Client: The target is the chi subunit of DNA polymerase III from an unclassified Gilvimarinus: MTRIDFYVLQSNDTQTRFEFACRLLDKAVKGDHQSVVALNSSQDQSTLEHTLLHFRPETYLPFRSHSDKDSAEPIILDTSGQGPYHDILICLKDELPENFSQYQRVIEIVTQDAHTLKSTRAHWAFFKDRGYPVHHHTV

The starting binder is a nanobody: QVQLVETGGGLVQPGGSLRLSCTASGFTLSNYLMTWYRQAPGKQRELVAVIETGDGSTNYTDSVRGRFTISRDNTKNMVYLQMNSLKPEDTAVYYCNVFGDDSWGQGTQVTVSS

Predicted structure:
């Protein structure tokens, strides 16, 4: 059954949410996991791409957009809500992807801004109501 | 309709202890992520501790880990924060909230001063 992890950050800056996602992706790549990052918009995808490229200048994190095909990169950035793979979904999307249950792990990253708190609370309630194993972490 | 009321704050010397209480009304404490926050003068509100009321699991920010204990009593509709080994840096207004809710109570003032 899909495991759900909520990482609750102190920051109310949404850029910190992207930076934390990069740290999780770095760990996932080092553990030979395939990850999908679900995003609200092409603007958010561009912001995360920029964050990934500048995350650690000496470290290469291979990623591609889901709209690009014929490449099996360990990190897929997806705005469609219909991402591939089965290991890890990092949900940075207000609407929970309908295919979330195909993943071994769903990760939610919570910053203290009102919008993110509200959307991630809605996801928390959904997962709890459906009986998923939900774990919470403070960072 | 949901109301959370914080009590138990006060003035205490460094090294002292206080127990804060959060009384919930308008809903039953079950299957919620309940939080304590604090806000010192001139600072942003910061997360202190969380508890999942269904399974009792807890987490703490690093600055309070080992000193503070969050707990609940679902039969009394209460959440608590036991604060031990208090430091001047813990001086703040403390707030209890449901994870993700954007409405706040009055809070309870904790002052740690020699």
């Amino acid at each position: 059954m899909t495991r759900i992890d909520f990482y609750v950050l102190q920051s109310n800056d949404t850029q910190t949410r992207f930076e934390f996602a990069c740290r999780l992706l770095d760990k996932a790549v080092k553990g030979d996991h395939q990850s999908v990052v679900a995003l609200n918009s092409s603007q958010d995808q561009s912001t995360l791409e920029h964050t990934l490229l500048h995350f650690r200048p000496e470290t290469y994190l291979p990623f591609r957009s889901h709209s690009d095909k014929d490449s099996a990169e360990p990190i897929i950035l997806d705005t469609s809500g219909q991402g591939p793979y089965h290991d890890i979904l990092i949900c940075l999307k207000d609407e929970l992807p309908e295919n979330f249950s195909q993943y071994q792990r769903v990760i939610e990253i919570v910053t203290q801004d009102a919008h993110t708190l509200k959307s991630t609370r809605a996801h928390w309630a959904f997962f709890k109501d459906r009986g998923y194993p939900v774990h919470h972490h403070t960072v | 309709q949901v109301q959370l009321v914080e009590t138990g704050g006060g003035l205490v010397q460094p090294g002292g202890s206080l127990r804060l209480s959060c009384t919930a009304s308008g809903f039953t404490l079950s299957n919620y992520l309940m939080t304590w926050y604090r806000q010192a003068p001139g600072k942003q509100r910061e997360l202190v501790a969380v508890i999942e009321t269904g399974d009792g699991s807890t987490n703490y920010t690093d600055s309070v880990r080992g000193r503070f204990t969050i707990s609940r009593d679902n039969t009394k509709n209460m959440v608590y924060l036991q604060m031990n080994s208090l430091k001047p840096e813990d001086t703040a207004v403390y707030y209890c909230n449901v994870f993700g809710d954007d409405s706040w109570g009055q809070g309870t003032q904790v002052t740690v001063s020699s």

Where do they meet?

Consultant: The target site spans helical residues L117, K118, R121, W124 and K128, strand residues V8, V110 and H136 to T138, and loop residues Q10, N12, Q112 and V134. The nanobody, numbered sequentially here, reaches it with all three CDRs and some framework. Every structure and binding effect we discuss comes from computation, not measurement.

Client: What does the opening round, E52D in CDR2, do?

Consultant: Predicted affinity rises sharply, and this becomes the working design. Both acids rest against target W124 and form a salt bridge with K128. Aspartate is one carbon shorter, so it may hold that bridge with less flexibility to give up. The contacts alone don't explain the gain, and binder F99 even loses a backbone hydrogen bond to target R121.

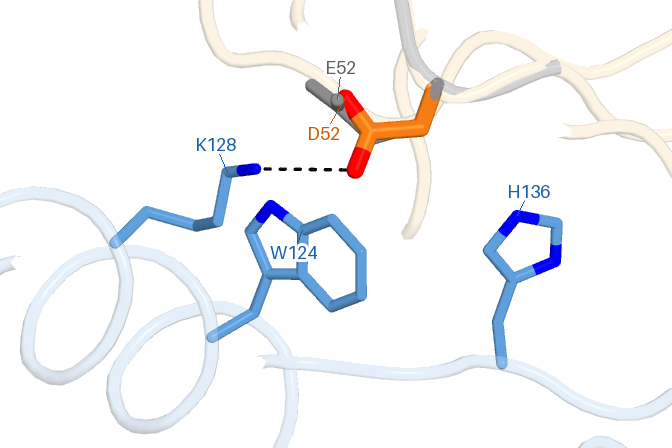
E52D beside target W124, K128 and H136, with the old side chain gray, the new one orange and target residues blue. Throughout, dashed lines are the polar contacts of just the one model drawn; some don't hold up in repeat predictions, and the text doesn't count them.

Client: How about N59Y/F99W, in CDR2 and CDR3?

Consultant: The modelled interaction gets much weaker. Binder N59 hydrogen-bonds to target H136, while F99 nestles among target F6, V110, T120, R121 and W124. Either larger replacement might crowd its site, but the variant has no reliable pose to examine.

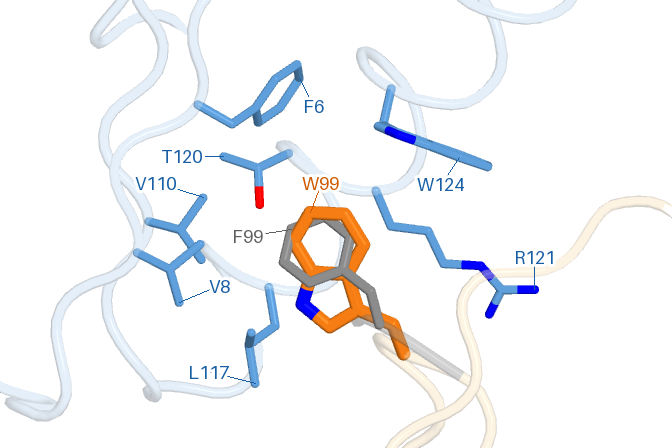
F99W among target F6, V110, R121 and W124.

Client: And T58I/G100L, in the same loops?

Consultant: That pair is predicted to destabilize the complex severely. Binder T58 only grazes target H136, and G100 grazes target L117, K118 and R121. With both enlarged, the binder's placement is uncertain, and I can't separate their effects.

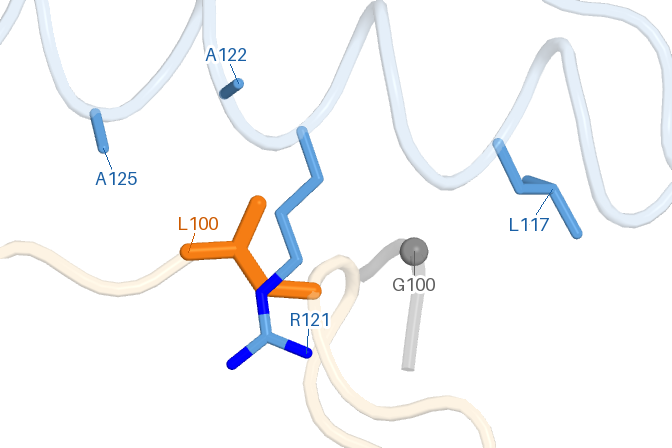
G100L laid onto the earlier pose, near target L117, R121, A122 and A125.

Client: What happens with G100E alone?

Consultant: Predicted affinity falls steeply. An acid might seem suited to target K118 and R121, yet no dependable pose emerges. Perhaps there is no room for a side chain beside that helix.

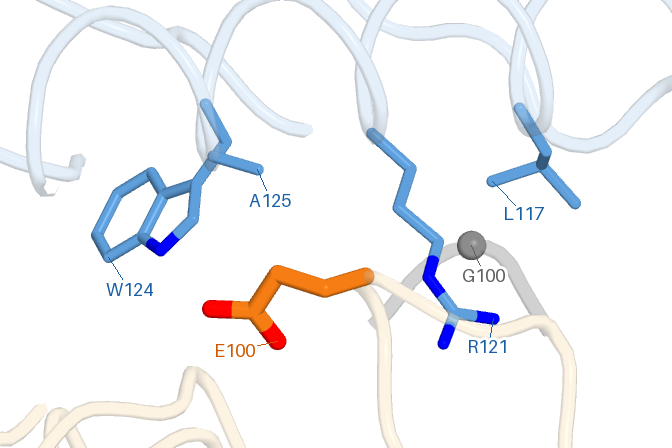
G100E overlaid on the earlier pose, with target L117, R121 and W124.

Client: And the opposite charge, G100R?

Consultant: The modelled interaction is again far weaker, with no trustworthy pose. Since both charges fare badly, I suspect CDR3 needs glycine's small size or its unusual backbone freedom.

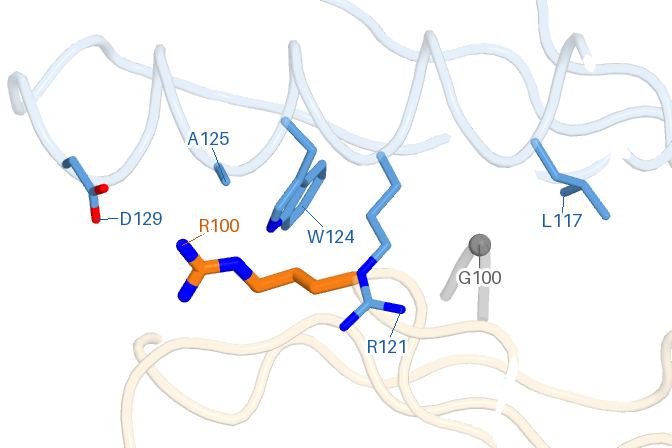
G100R placed on the earlier pose, near target R121, W124 and D129.

Client: What does T58A do in CDR2?

Consultant: Predicted affinity is essentially unchanged, so the working design still carries only E52D. Alanine brushes target H136 just as threonine does, suggesting that this side chain contributes little.

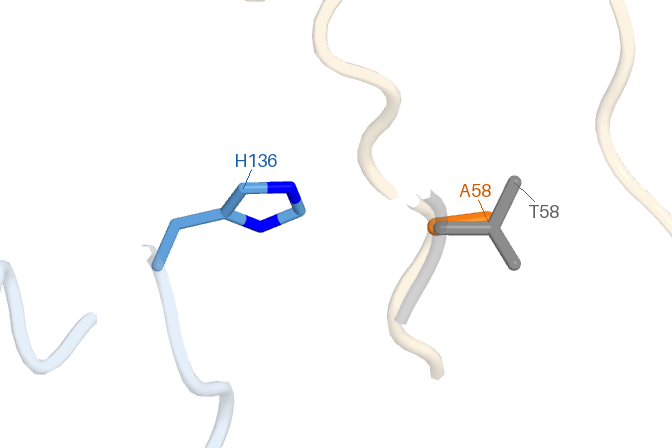
T58A beside target H136.

Client: How does L33I/G100A, in CDR1 and CDR3, fare?

Consultant: It is predicted to destabilize the complex greatly, and its pose is unresolved. Binder L33 lies against target W124 and H136. Isoleucine branches nearer the backbone and might fit differently, but the loss of G100 could also be responsible.

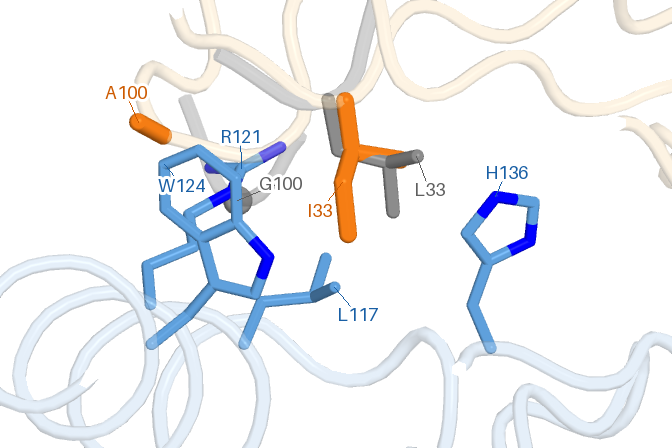
L33I/G100A with target L117, R121, W124 and H136.

Client: What about L33D/D52V?

Consultant: Predicted affinity drops a long way, and no convincing pose remains. The pair puts a charge where leucine meets the target's rings and removes the acid that pairs with target K128. Either change could be costly.

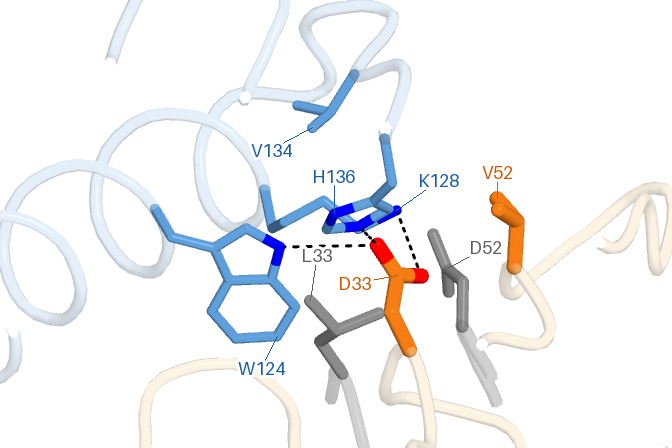
L33D/D52V near target W124, K128, V134 and H136.

Client: And L33Y/T58A?

Consultant: The modelled interaction weakens greatly. Tyrosine keeps leucine's partners and adds a hydrogen bond to target H136, but binder D52 and F99 lose their packing against target W124, and binder N31 loses target K128. With T58A neutral alone, tyrosine is the likely cause, its new bond apparently not repaying the disturbance.

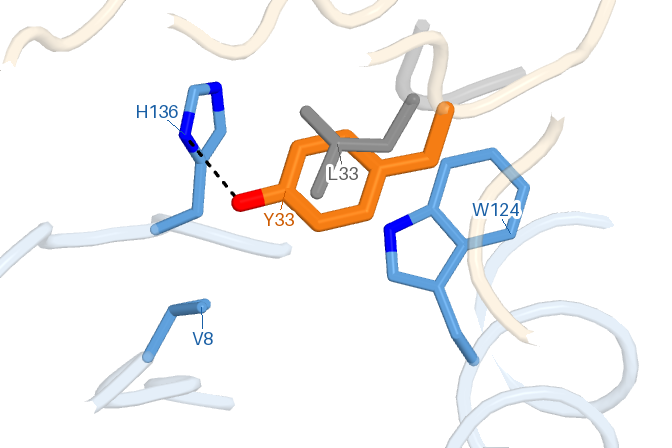
L33Y with target V8, W124 and H136.

Client: What comes of N31S/N59K, in CDR1 and CDR2?

Consultant: A large fall in predicted affinity. Serine gives up the contact with target K128. Lysine still bonds to the backbone of target H136, but loses asparagine's bond to the ring and its packing against target T138. Binder V50 and Y60 also let go of T138, though F99 regains its bond to target R121. A looser hold on that strand may matter, but neither mutation is tested alone.

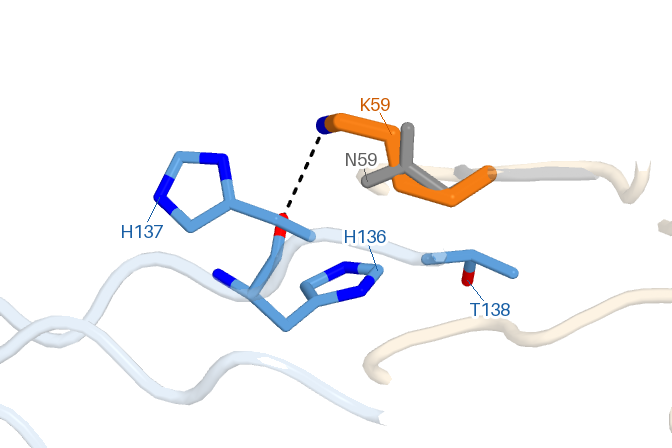
N59K alongside target H136, H137 and T138.

Client: How does the round with V50I, in CDR2, turn out?

Consultant: It is predicted to stabilize the complex, and joins E52D in the working design. Isoleucine keeps valine's contacts with target H136 and T138 and also reaches V8. The extra carbon plausibly fills a small hydrophobic gap, although binder N31 slips off target K128.

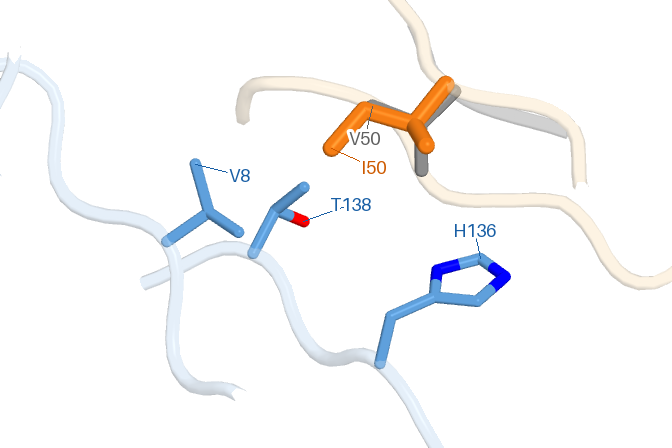
V50I with target V8, H136 and T138.

Client: What about N31L/D101T, in CDR1 and CDR3?

Consultant: The modelled interaction gets weaker. Binder N31 is only marginally in contact here, and leucine finds no lasting partner. Threonine still touches target R121 but cannot make the salt bridge that D101 does, which may be the greater cost.

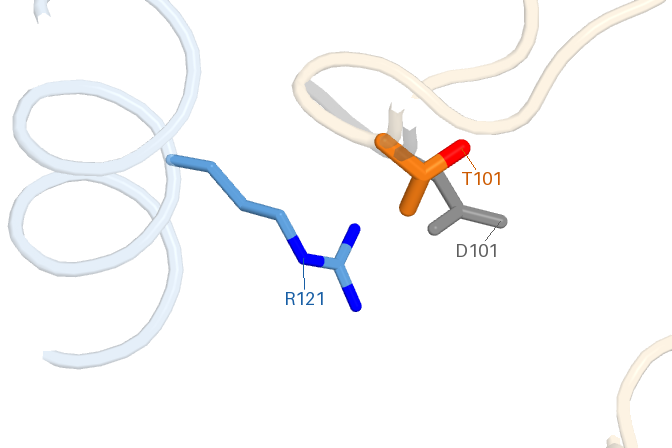
D101T beside target R121.

Client: And G100S?

Consultant: Predicted affinity falls heavily. Serine only skims target R121, whose salt bridge switches from binder D101 to D102. Even a small side chain here seems to rearrange CDR3.

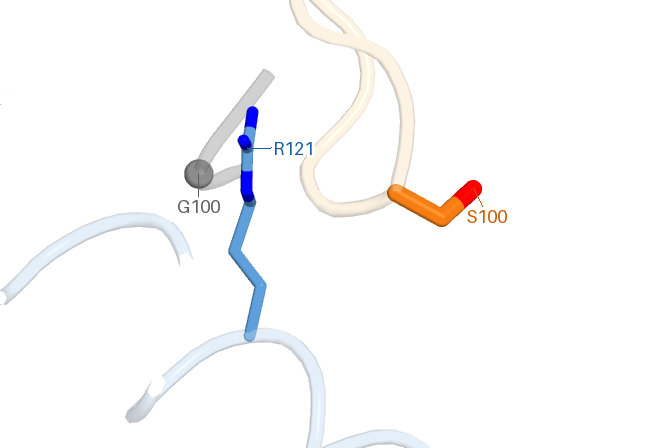
G100S near target R121, with the old binder laid onto the new pose.

Client: What does L33F/T58A do?

Consultant: The modelled interaction gets stronger, and both mutations enter the working design. Phenylalanine retains target W124 and H136 and extends to K128 and V134. Binder Y32 and V98 now meet W124 and N31 returns to K128, although binder I50 loses its packing. A58 still hardly meets the target, so the ring probably drives the gain. Its contrast with tyrosine may reflect the hydroxyl, though that earlier variant also lacks V50I.

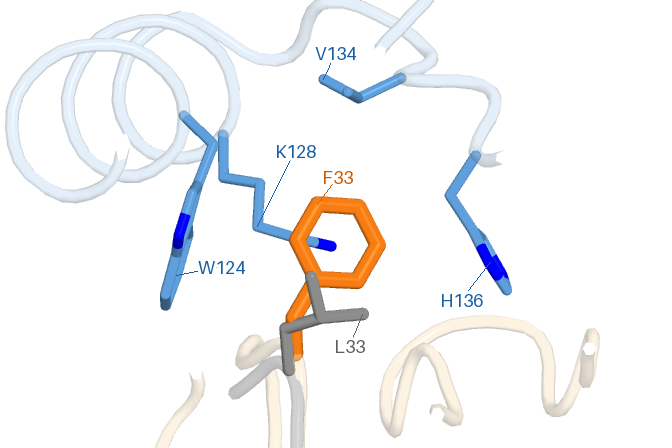
L33F among target W124, K128, V134 and H136.

Client: How about Y32R, next door in CDR1?

Consultant: That mutation is predicted to destabilize the complex substantially. Tyrosine leans on target W124, whereas arginine holds no steady contact. Binder N31 and V98 lose their packing too, suggesting that the ring helps organize this patch.

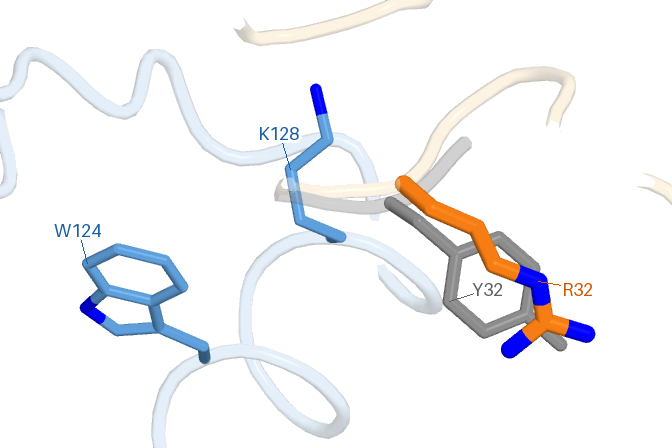
Y32R near target W124 and K128.

Client: And V98S/G100S in CDR3?

Consultant: Predicted affinity is far lower. Neither serine stays in touch with the target, so valine's hydrophobic contact with target W124 disappears, and CDR1 loses contacts with W124 and K128. G100S is damaging alone, which leaves the share of V98S unclear.

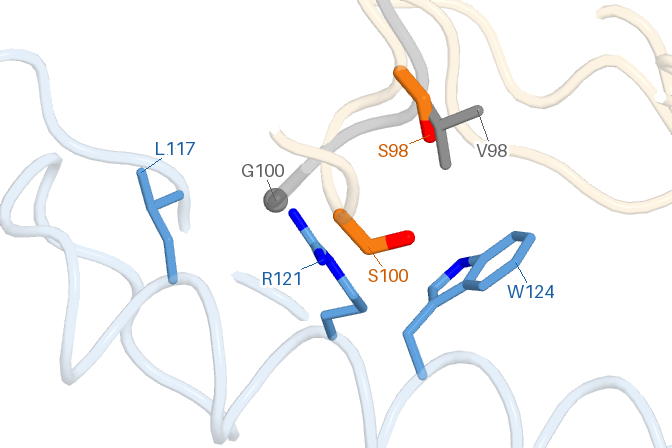
V98S/G100S with target L117, R121 and W124.

Client: What happens with F99G?

Consultant: The modelled interaction becomes much weaker. Phenylalanine fits among target V8, V110, L117 and W124, while glycine merely brushes L117 and R121. Removing the ring presumably leaves that hydrophobic hollow empty, and CDR1 loses contacts as well, although binder D52 regains W124.

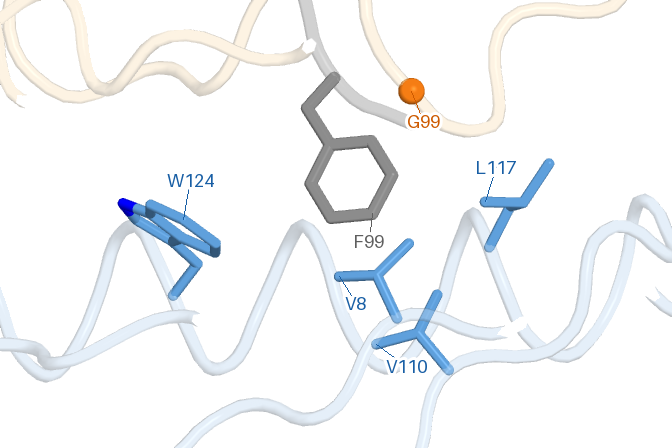
F99G among target V8, V110, L117 and W124.

Client: Which design comes out best overall?

Consultant: The one carrying L33F/V50I/E52D/T58A, with predicted affinity far above the start: QVQLVETGGGLVQPGGSLRLSCTASGFTLSNYFMTWYRQAPGKQRELVAIIDTGDGSANYTDSVRGRFTISRDNTKNMVYLQMNSLKPEDTAVYYCNVFGDDSWGQGTQVTVSS

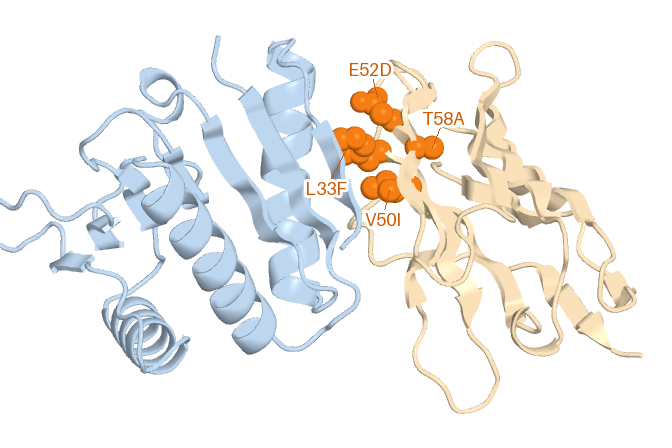
The final complex, with the target pale blue, the binder pale orange and the mutated side chains as orange spheres.

Client: So what does this target want from a binder?

Consultant: The predictions favor a hydrophobic cluster around target W124, made of binder Y32, F33, V98 and F99. Flanking it, they favor aspartates at binder 52 and 101, paired with target K128 and R121. Binder S57, N59 and Y60 hydrogen-bond along the target strand from H136 to T138, while binder N31, Y37 and L47 bond to target K128, Q112 and Q10, respectively. Isoleucine is preferred to valine at binder 50, though its packing doesn't persist, and 58 accepts threonine or alanine.

They argue against replacing binder G100, removing the rings at 32 or 99, or putting tyrosine at 33. Changes at N59 and D101 also look risky, though that evidence comes only from paired mutations.